# Nanobody recognition of an L,D-TPase catalytic domain-containing protein

The target is an L,D-TPase catalytic domain-containing protein.

Target sequence: MPQRRIVIHPSRRLLELYEGNQRIRHYPIAVGKSLTPTPPGSYSIATKTMYPGGVFGSRWMGLSIPHYGIHGTNNPSSIGQAVSKGCIRMHNHHVEELFLLVEIGISVTIL

Starting nanobody, numbered sequentially along the chain: EVQLVESGGGVVQPGGSLRLSCVASRIFDGLYFTAWYRQTPGNQRDWLATIMGFDITDYADSVKGRFTVSRDNAKNTVYLQMNSLRPEDTALYYCRDISWSYWGQGTLVTVSS

This is the structural model for those sequences.
């Protein structure tokens, strides 16, 4: 079984996907504002939801911490910014790819 | 397992109003990320509105200004107030908890003269 894991760098607005020690994908993201930061920590993907719509765009992947997730967007200009209330935003085509590449239970580290 | 139940659907004339309710069967995160969708025969479910933490709301252009989503955490309920209804609003309406991917069963709204 490939050991995939996600590493999120809020200061770099970057999400990386690893398989073992090899980075196999990387994506630009939006992150939380300074007053509502994306909480650093070690989490996992807890749930996966297709086509939530609206601000969540085409995909939702909930983290093991309540109220936080990695999701798409209906505002692509926000990508690369610290503008959310803590969730990780991705371009829809990026989160659609990531959604196919990861399973519930994989590690998500937010630095 | 949490279940969501929609209610409040019915038959109304064009220009009329209805309020739909979405109630969770158990207490969990108080329907923290809840969205409303509708489905017409032969089509996918269309997103309509979302309510998030701090009662922040978001709406599809097709319903903006006519529909309002709100929440009563004490009753574990999310509402969809639908005003100025049109025949094209006829559909089966669903609520969904986005965080945990729970769906309701749907409630039918028919707008006809």
């Amino acid at each position: 079984m490939p050991q995939r894991r996600i590493v999120i760098h809020p200061s770099r607005r970057l999400l990386e996907l690893y398989e073992g020690n090899q980075r196999i994908r990387h994506y630009p993201i939006a992150v939380g504002k300074s007053l509502t930061p994306t909480p650093p920590g070690s989490y996992s993907i807890a749930t996966k939801t297709m086509y939530p719509g609206g601000v969540f765009g085409s995909r939702w992947m909930g983290l093991s911490i309540p109220h936080y997730g990695i999701h798409g967007t209906n505002n692509p200009s926000s990508i690369g910014q610290a503008v959310s209330k803590g969730c990780i935003r991705m371009h829809n085509h990026h989160v659609e790819e990531l959604f196919l590449l990861v399973e519930i239970g994989i590690s998500v580290t937010i630095l | 397992e949490v279940q969501l139940v929609e209610s409040g659907g019915g038959v109304v004339q064009p220009g009329g109003s209805l309020r739909l309710s979405c109630v969770a069967s158990r207490i969990f995160d108080g329907l923290y990320f809840t969205a409303w969708y509708r489905q017409t025969p032969g089509n996918q479910r269309d997103w309509l509105a979302t309510i998030m933490g701090f009662d922040i709301t978001d709406y599809a252009d097709s319903v903006k200004g006519r529909f309002t989503v709100s929440r009563d955490n004490a009753k574990n309920t999310v509402y969809l107030q639908m005003n100025s209804l049109r025949p094209e609003d006829t559909a089966l309406y669903y609520c969904r908890d986005i965080s945990w991917s729970y769906w309701g069963q749907g409630t039918l709204v028919t707008v006809s003269s």

Every structure and binding effect described here is predicted by computation, not measured.

## 1. Binder positions 54 and 101

The first variant has asparagine in place of Phe54 in CDR2 and threonine in place of Ser101 in CDR3. Phe54 has no steady target contact, and Ser101 only grazes target Thr49.

The pair is predicted to weaken binding, and the starting design remains the current lead. No reliable pose emerges, and the sparse original contacts do not explain the loss.

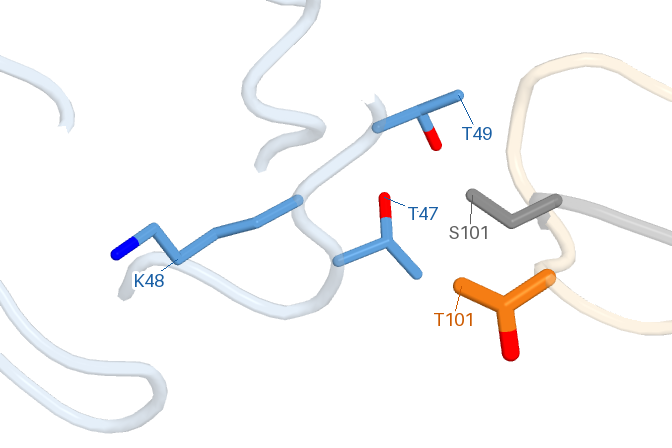
Threonine in place of Ser101 near target Thr47, Lys48 and Thr49, with the old side chain gray, the new one orange and target residues blue. Only one of the repeated predictions is pictured each time, with dashes for its possible hydrogen bonds; the description keeps to bonds found in a majority of the models.

## 2. Binder positions 33 and 98

Tyrosine goes in place of Phe33 in CDR1, and threonine in place of Ile98 in CDR3. Both original residues rest against target Phe56 and Trp60. Phe33 also meets target His67, while Ile98 touches target Pro52 and hydrogen-bonds through its backbone to target Thr49.

Predicted binding weakens greatly. The pose is uncertain, but each replacement brings a hydroxyl to a largely nonpolar patch, where shedding water may be costly.

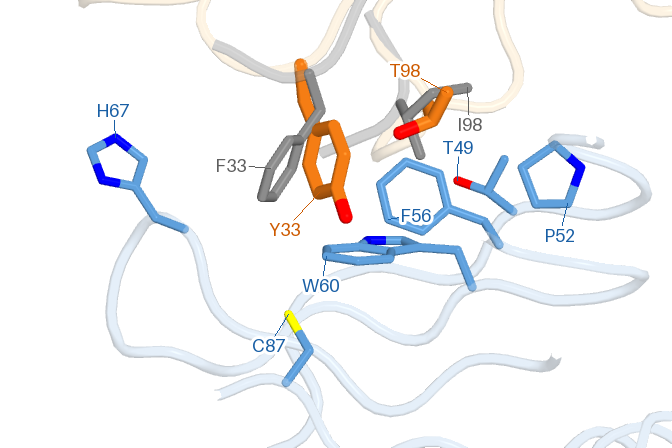
Tyrosine 33 and threonine 98, laid onto the earlier design's pose, with target Pro52, Phe56, Trp60 and His67.

## 3. Binder position 56

This variant carries arginine in place of Ile56, a CDR2 residue lying against target Lys85.

The replacement is predicted to strengthen binding, and the variant becomes the current lead. Arginine keeps the contact but brings its positive charge close to target Arg89. Like charges ordinarily repel, so the contacts leave the gain unexplained.

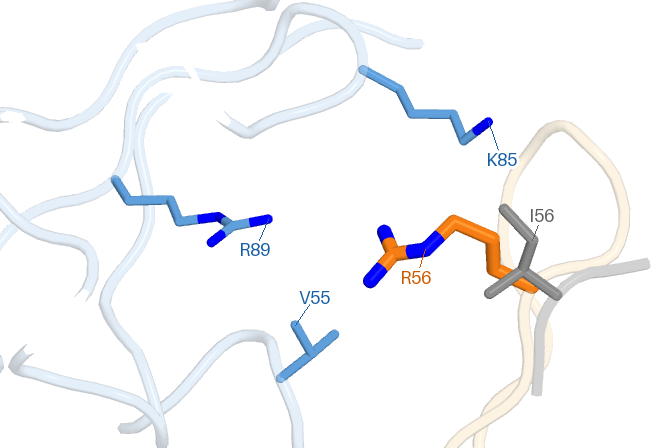
Arginine in place of Ile56, with target Val55, Lys85 and Arg89.

## 4. Binder positions 32 and 99

Tryptophan stands in place of Tyr32 in CDR1, and asparagine in place of Ser99 in CDR3. Tyr32 leans on target His67, and the backbone of Ser99 hydrogen-bonds to target Thr47.

Together they are predicted to strengthen binding greatly, and both pass into the current lead. Trp32 spans target Trp60 and His67. Asn99 sits against target Thr47, hydrogen-bonds to it and to target Trp60, and makes backbone bonds to target Thr47 and Thr49. Binder Phe33 leaves target His67, and binder Arg56 is no longer close to target Arg89. A broader ring and added hydrogen bonds could both contribute.

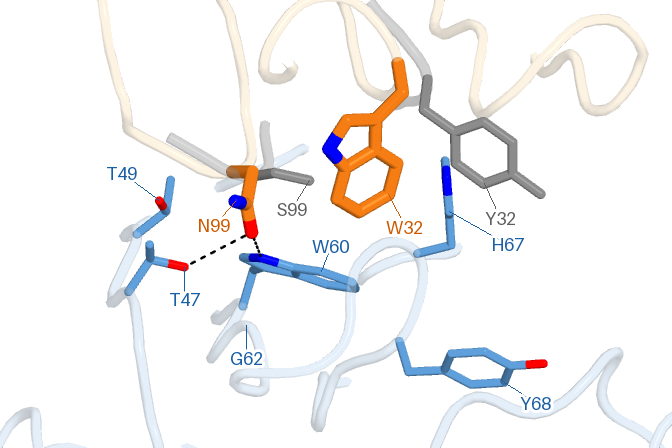
Tryptophan in place of Tyr32 and asparagine in place of Ser99, with target Thr47, Thr49, Trp60 and His67.

## 5. Binder positions 32 and 33

Here the binder has threonine in place of Trp32 and isoleucine in place of Phe33. The original rings share target Trp60, with Trp32 also touching target His67 and Phe33 target Phe56.

A large weakening of binding is predicted. Ile33 keeps the same partners, but Thr32 holds no steady contact, and binder Asn99 loses its backbone bond to target Thr49. Threonine is probably too short to stand in for the indole ring, though isoleucine may share the cost.

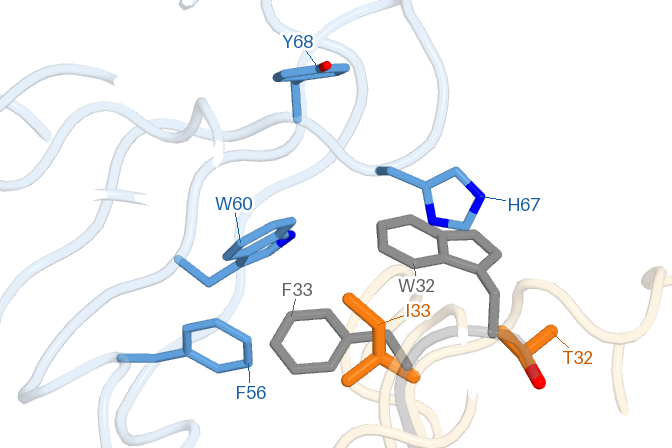
Threonine in place of Trp32 and isoleucine in place of Phe33, with target Phe56, Trp60 and His67.

## 6. Binder positions 33 and 53

The replacements are leucine in place of Phe33, which contacts target Phe56 and Trp60, and proline in place of Gly53, a CDR2 residue with no lasting target contact.

This combination is predicted to strengthen binding and becomes the current lead. Leu33 retains both aromatic partners, Pro53 reaches target His67, and binder Met52 shifts from target Trp60 to Val55. Proline may help by adding surface and stiffening the loop, but its effect cannot be separated from leucine's.

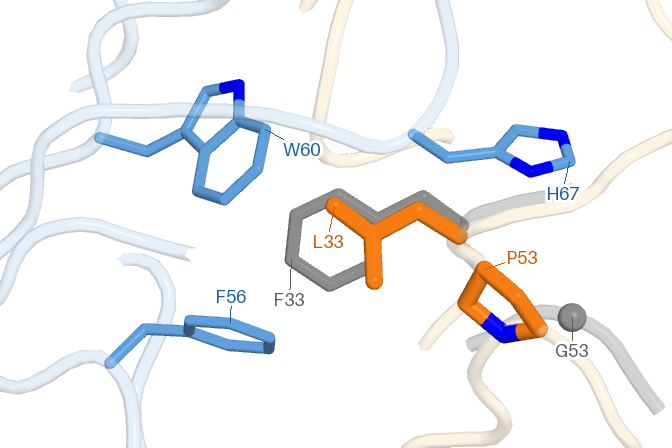
Leucine in place of Phe33 and proline in place of Gly53, with target Phe56, Trp60 and His67.

## 7. Binder position 32

The sole change is aspartate in place of Trp32, whose ring lies against target Trp60 and His67.

It is predicted to weaken binding sharply. Asp32 touches and hydrogen-bonds to target His67 but gives up Trp60. Binder Asn99 also loses its packing and a hydrogen bond at target Thr47, along with its backbone bond to target Thr49. The large ring therefore seems both to cover the target and to support CDR3.

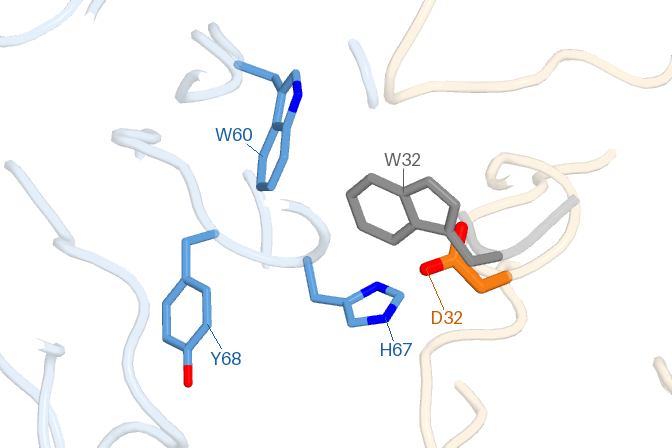
Aspartate in place of Trp32, with target Trp60, His67 and Tyr68.

## 8. Binder positions 29 and 33

Within CDR1, serine goes in place of Asp29, which brushes target Pro66, and isoleucine in place of Leu33, which meets target Phe56 and Trp60.

Binding is predicted to weaken. Ser29 has no steady contact, while Ile33 keeps leucine's partners. Isoleucine branches nearer the backbone and may fit less comfortably, but the contacts show no clear cause.

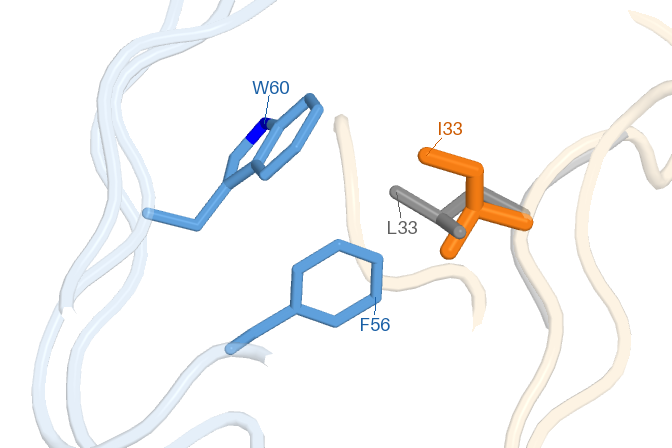
Isoleucine in place of Leu33, with target Phe56 and Trp60.

## 9. Binder positions 33 and 50

This variant combines glutamine in place of Leu33 with arginine in place of Thr50 in CDR2. Leu33 rests on target Phe56 and Trp60, and Thr50 makes only glancing contact with that phenylalanine.

The prediction is for much weaker binding, with no dependable pose. A polar amide and a bulky charged group may both be poorly suited to this aromatic surface.

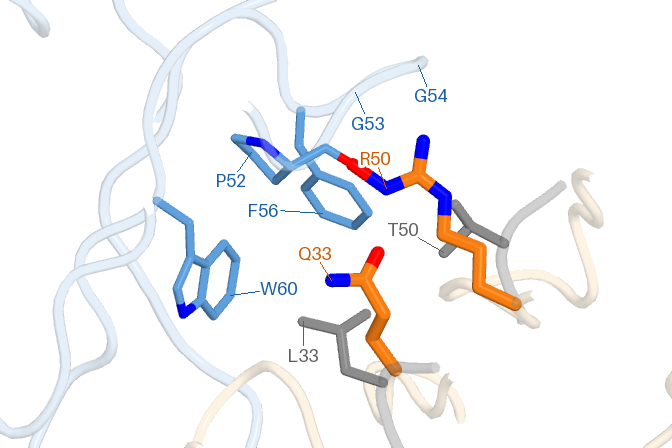
Glutamine in place of Leu33 and arginine in place of Thr50, with target Pro52, Phe56 and Trp60.

## 10. Binder positions 32 and 96

Aspartate in place of Trp32 is paired with glutamine in place of Arg96 in CDR3. Trp32 covers target Trp60 and His67, while Arg96 hydrogen-bonds to the backbone of target Met50 and Tyr51.

The pair is predicted to weaken binding severely, and the pose becomes uncertain. Aspartate alone carries a large penalty in variant 7, so glutamine's share cannot be judged.

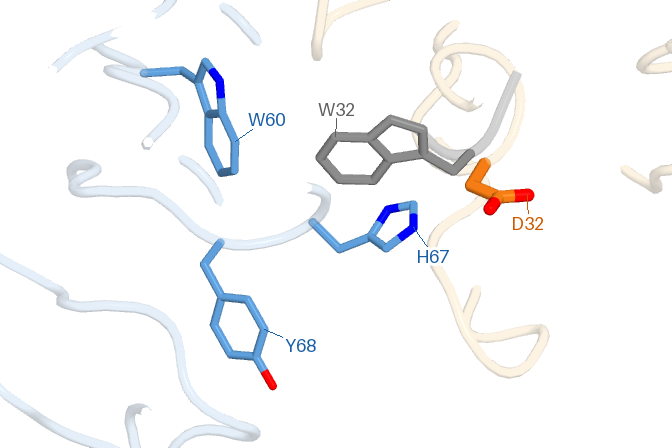
Aspartate in place of Trp32, with target Trp60, His67 and Tyr68.

## 11. Binder positions 58 and 98

The binder takes glutamate in place of Asp58 in CDR2 and threonine in place of Ile98. Asp58 touches target Val55 and hydrogen-bonds to its backbone. Ile98 lies against target Pro52 and Trp60, with a backbone bond to target Thr49.

Predicted binding falls steeply, and no trustworthy pose is found. Glutamate may overshoot the backbone it needs to reach, and threonine offers less nonpolar surface, as in variant 2.

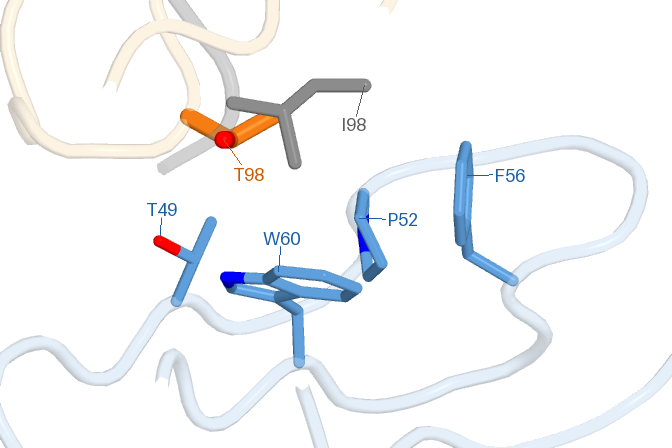
Threonine in place of Ile98, with target Thr49, Pro52, Phe56 and Trp60.

## 12. Binder positions 53 and 96

Asparagine is put in place of Pro53, which touches target His67, and proline in place of Arg96, which bonds to the backbone of target Met50 and Tyr51.

These replacements are predicted to weaken binding greatly. Asn53 hydrogen-bonds to target His67, but Pro96 has no stable contact, and binder Asn99 loses its backbone bond to target Thr49. Proline cannot donate arginine's hydrogen bonds and may also distort CDR3.

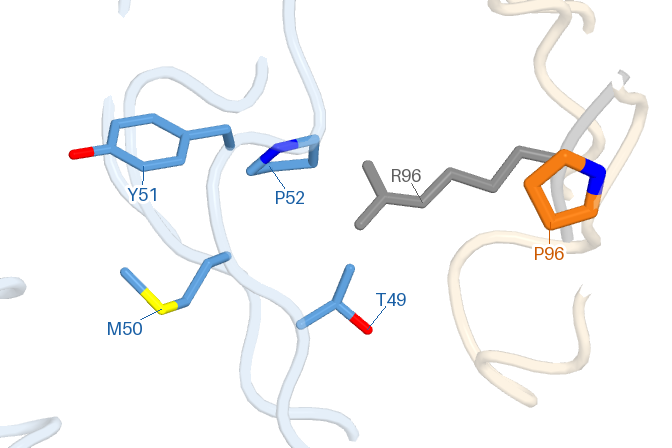
Proline in place of Arg96, with target Thr49, Met50, Tyr51 and Pro52.

## 13. Binder positions 33 and 99

This variant has isoleucine in place of Leu33 and glutamate in place of Asn99. Leu33 contacts target Phe56 and Trp60, and Asn99 hydrogen-bonds to target Thr47, Thr49 and Trp60.

Weaker binding is predicted. Ile33 keeps the same partners. Glu99 retains the backbone bond to target Thr47, loses the one to Thr49, rests on target Trp60 and bonds to target His67. Binder Asp29 and Leu31 also reach that histidine, while binder Trp32 leaves target Trp60. The rearrangement may cost more than it supplies, though isoleucine could also be responsible.

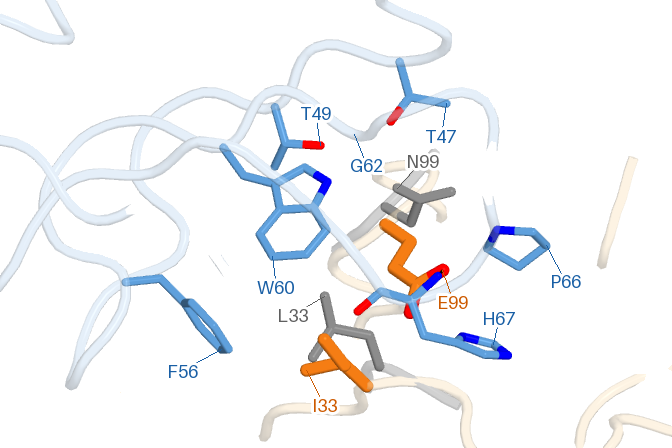
Glutamate in place of Asn99 and isoleucine in place of Leu33, with target Thr47, Phe56, Trp60 and His67.

## 14. Binder positions 98 and 100

CDR3 receives leucine in place of Ile98, which lies against target Pro52 and Trp60, and threonine in place of Trp100, which covers target Thr47.

The variant is predicted to weaken binding. Leu98 keeps its backbone bond to target Thr49 but trades target Trp60 for Phe56. Thr100 only skims target Thr49, and binder Asn99 loses its backbone bond there. Either altered shape could seat the loop less snugly.

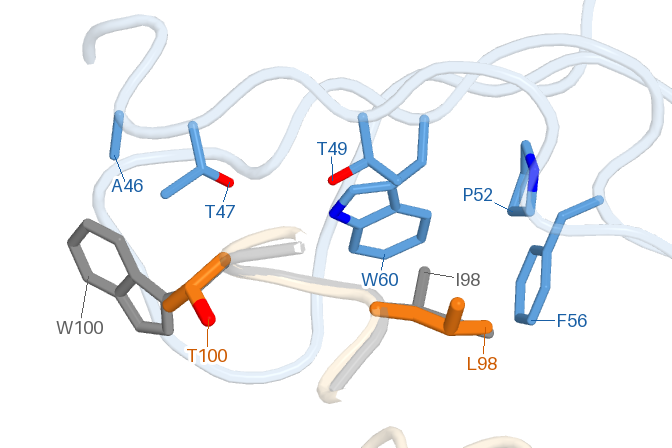
Leucine in place of Ile98 and threonine in place of Trp100, with target Thr47, Thr49, Phe56 and Trp60.

## 15. Binder position 96

The single replacement is tyrosine in place of Arg96, the hydrogen-bond partner of the backbone at target Met50 and Tyr51.

It is predicted to weaken binding by a wide margin. Tyr96 settles against target Thr49 without those bonds. Binder Tyr37 gains a bond to the backbone of target Tyr51, and binder Ser101 one to target Thr49, apparently without compensating. Arginine's long reach and ability to donate to backbone carbonyls probably matter, which also fits the glutamine and proline variants.

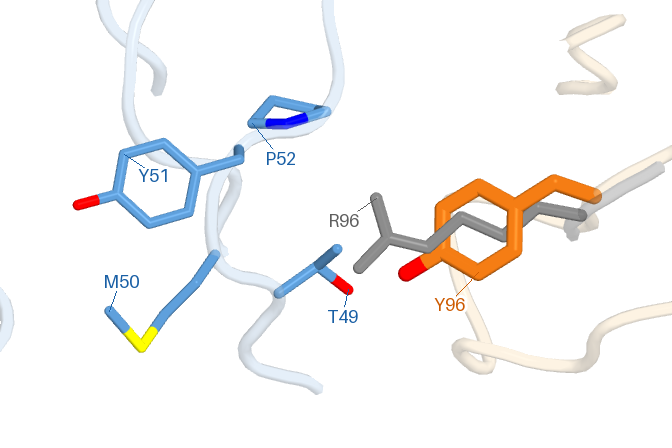
Tyrosine in place of Arg96, with target Thr49, Met50, Tyr51 and Pro52.

## 16. Binder positions 53 and 99

Asparagine in place of Pro53 accompanies phenylalanine in place of Asn99. Pro53 touches target His67, and Asn99 bonds to target Thr47, Thr49 and Trp60.

Binding is predicted to weaken. Asn53 still meets target His67. Phe99 lies against target Thr47, Trp60 and Gly62, but of asparagine's hydrogen bonds only the backbone link to Thr47 survives. Added packing may not repay that loss, although removing proline could contribute.

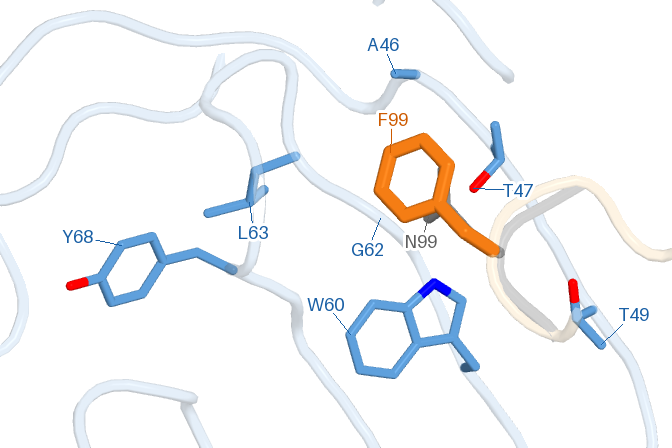
Phenylalanine in place of Asn99, with target Thr47, Thr49, Trp60 and Gly62.

## What the predictions favor

The best design is variant 6, carrying Trp32, Leu33, Pro53, Arg56 and Asn99. Its interface is modelled with confidence, and it is predicted to bind far more strongly than the starting nanobody.

Final sequence: EVQLVESGGGVVQPGGSLRLSCVASRIFDGLWLTAWYRQTPGNQRDWLATIMPFDRTDYADSVKGRFTVSRDNAKNTVYLQMNSLRPEDTALYYCRDINWSYWGQGTLVTVSS

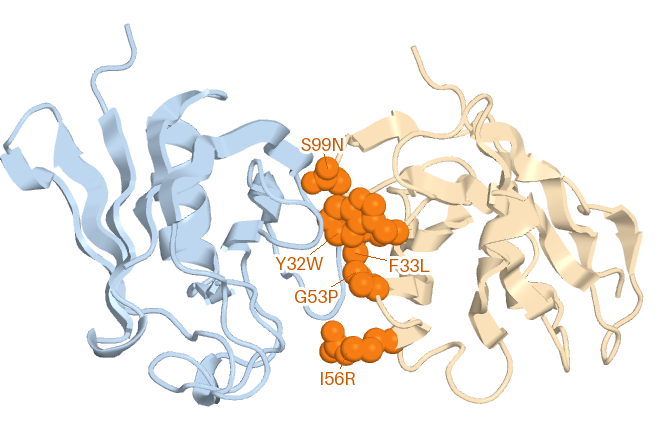
The final complex, with the target pale blue, the binder pale orange and side chains that differ from the start as orange spheres.

Against target Pro52, Phe56, Trp60 and His67, the predictions favor nonpolar side chains of particular shapes: a large aromatic at binder position 32, leucine at 33 alongside proline at 53, and isoleucine at 98. Along target Thr47 to Tyr51, they favor hydrogen bonds from binder Arg96, Asn99 and the CDR3 backbone, with binder Trp100 covering the threonine at 47.

The favored design also keeps binder Tyr37 and Asp58 bonded to the target backbone, binder Trp47 against target Gly53 and Gly54, and binder Met52 against target Val55 and Phe56. Arginine is preferred to isoleucine at binder position 56, for unclear reasons.

The clearest changes to avoid are exchanging binder Trp32 for a small polar residue and removing binder Arg96. Polar residues at binder positions 33 and 98, and isoleucine at 33, are also disfavored, though that evidence comes only from paired replacements.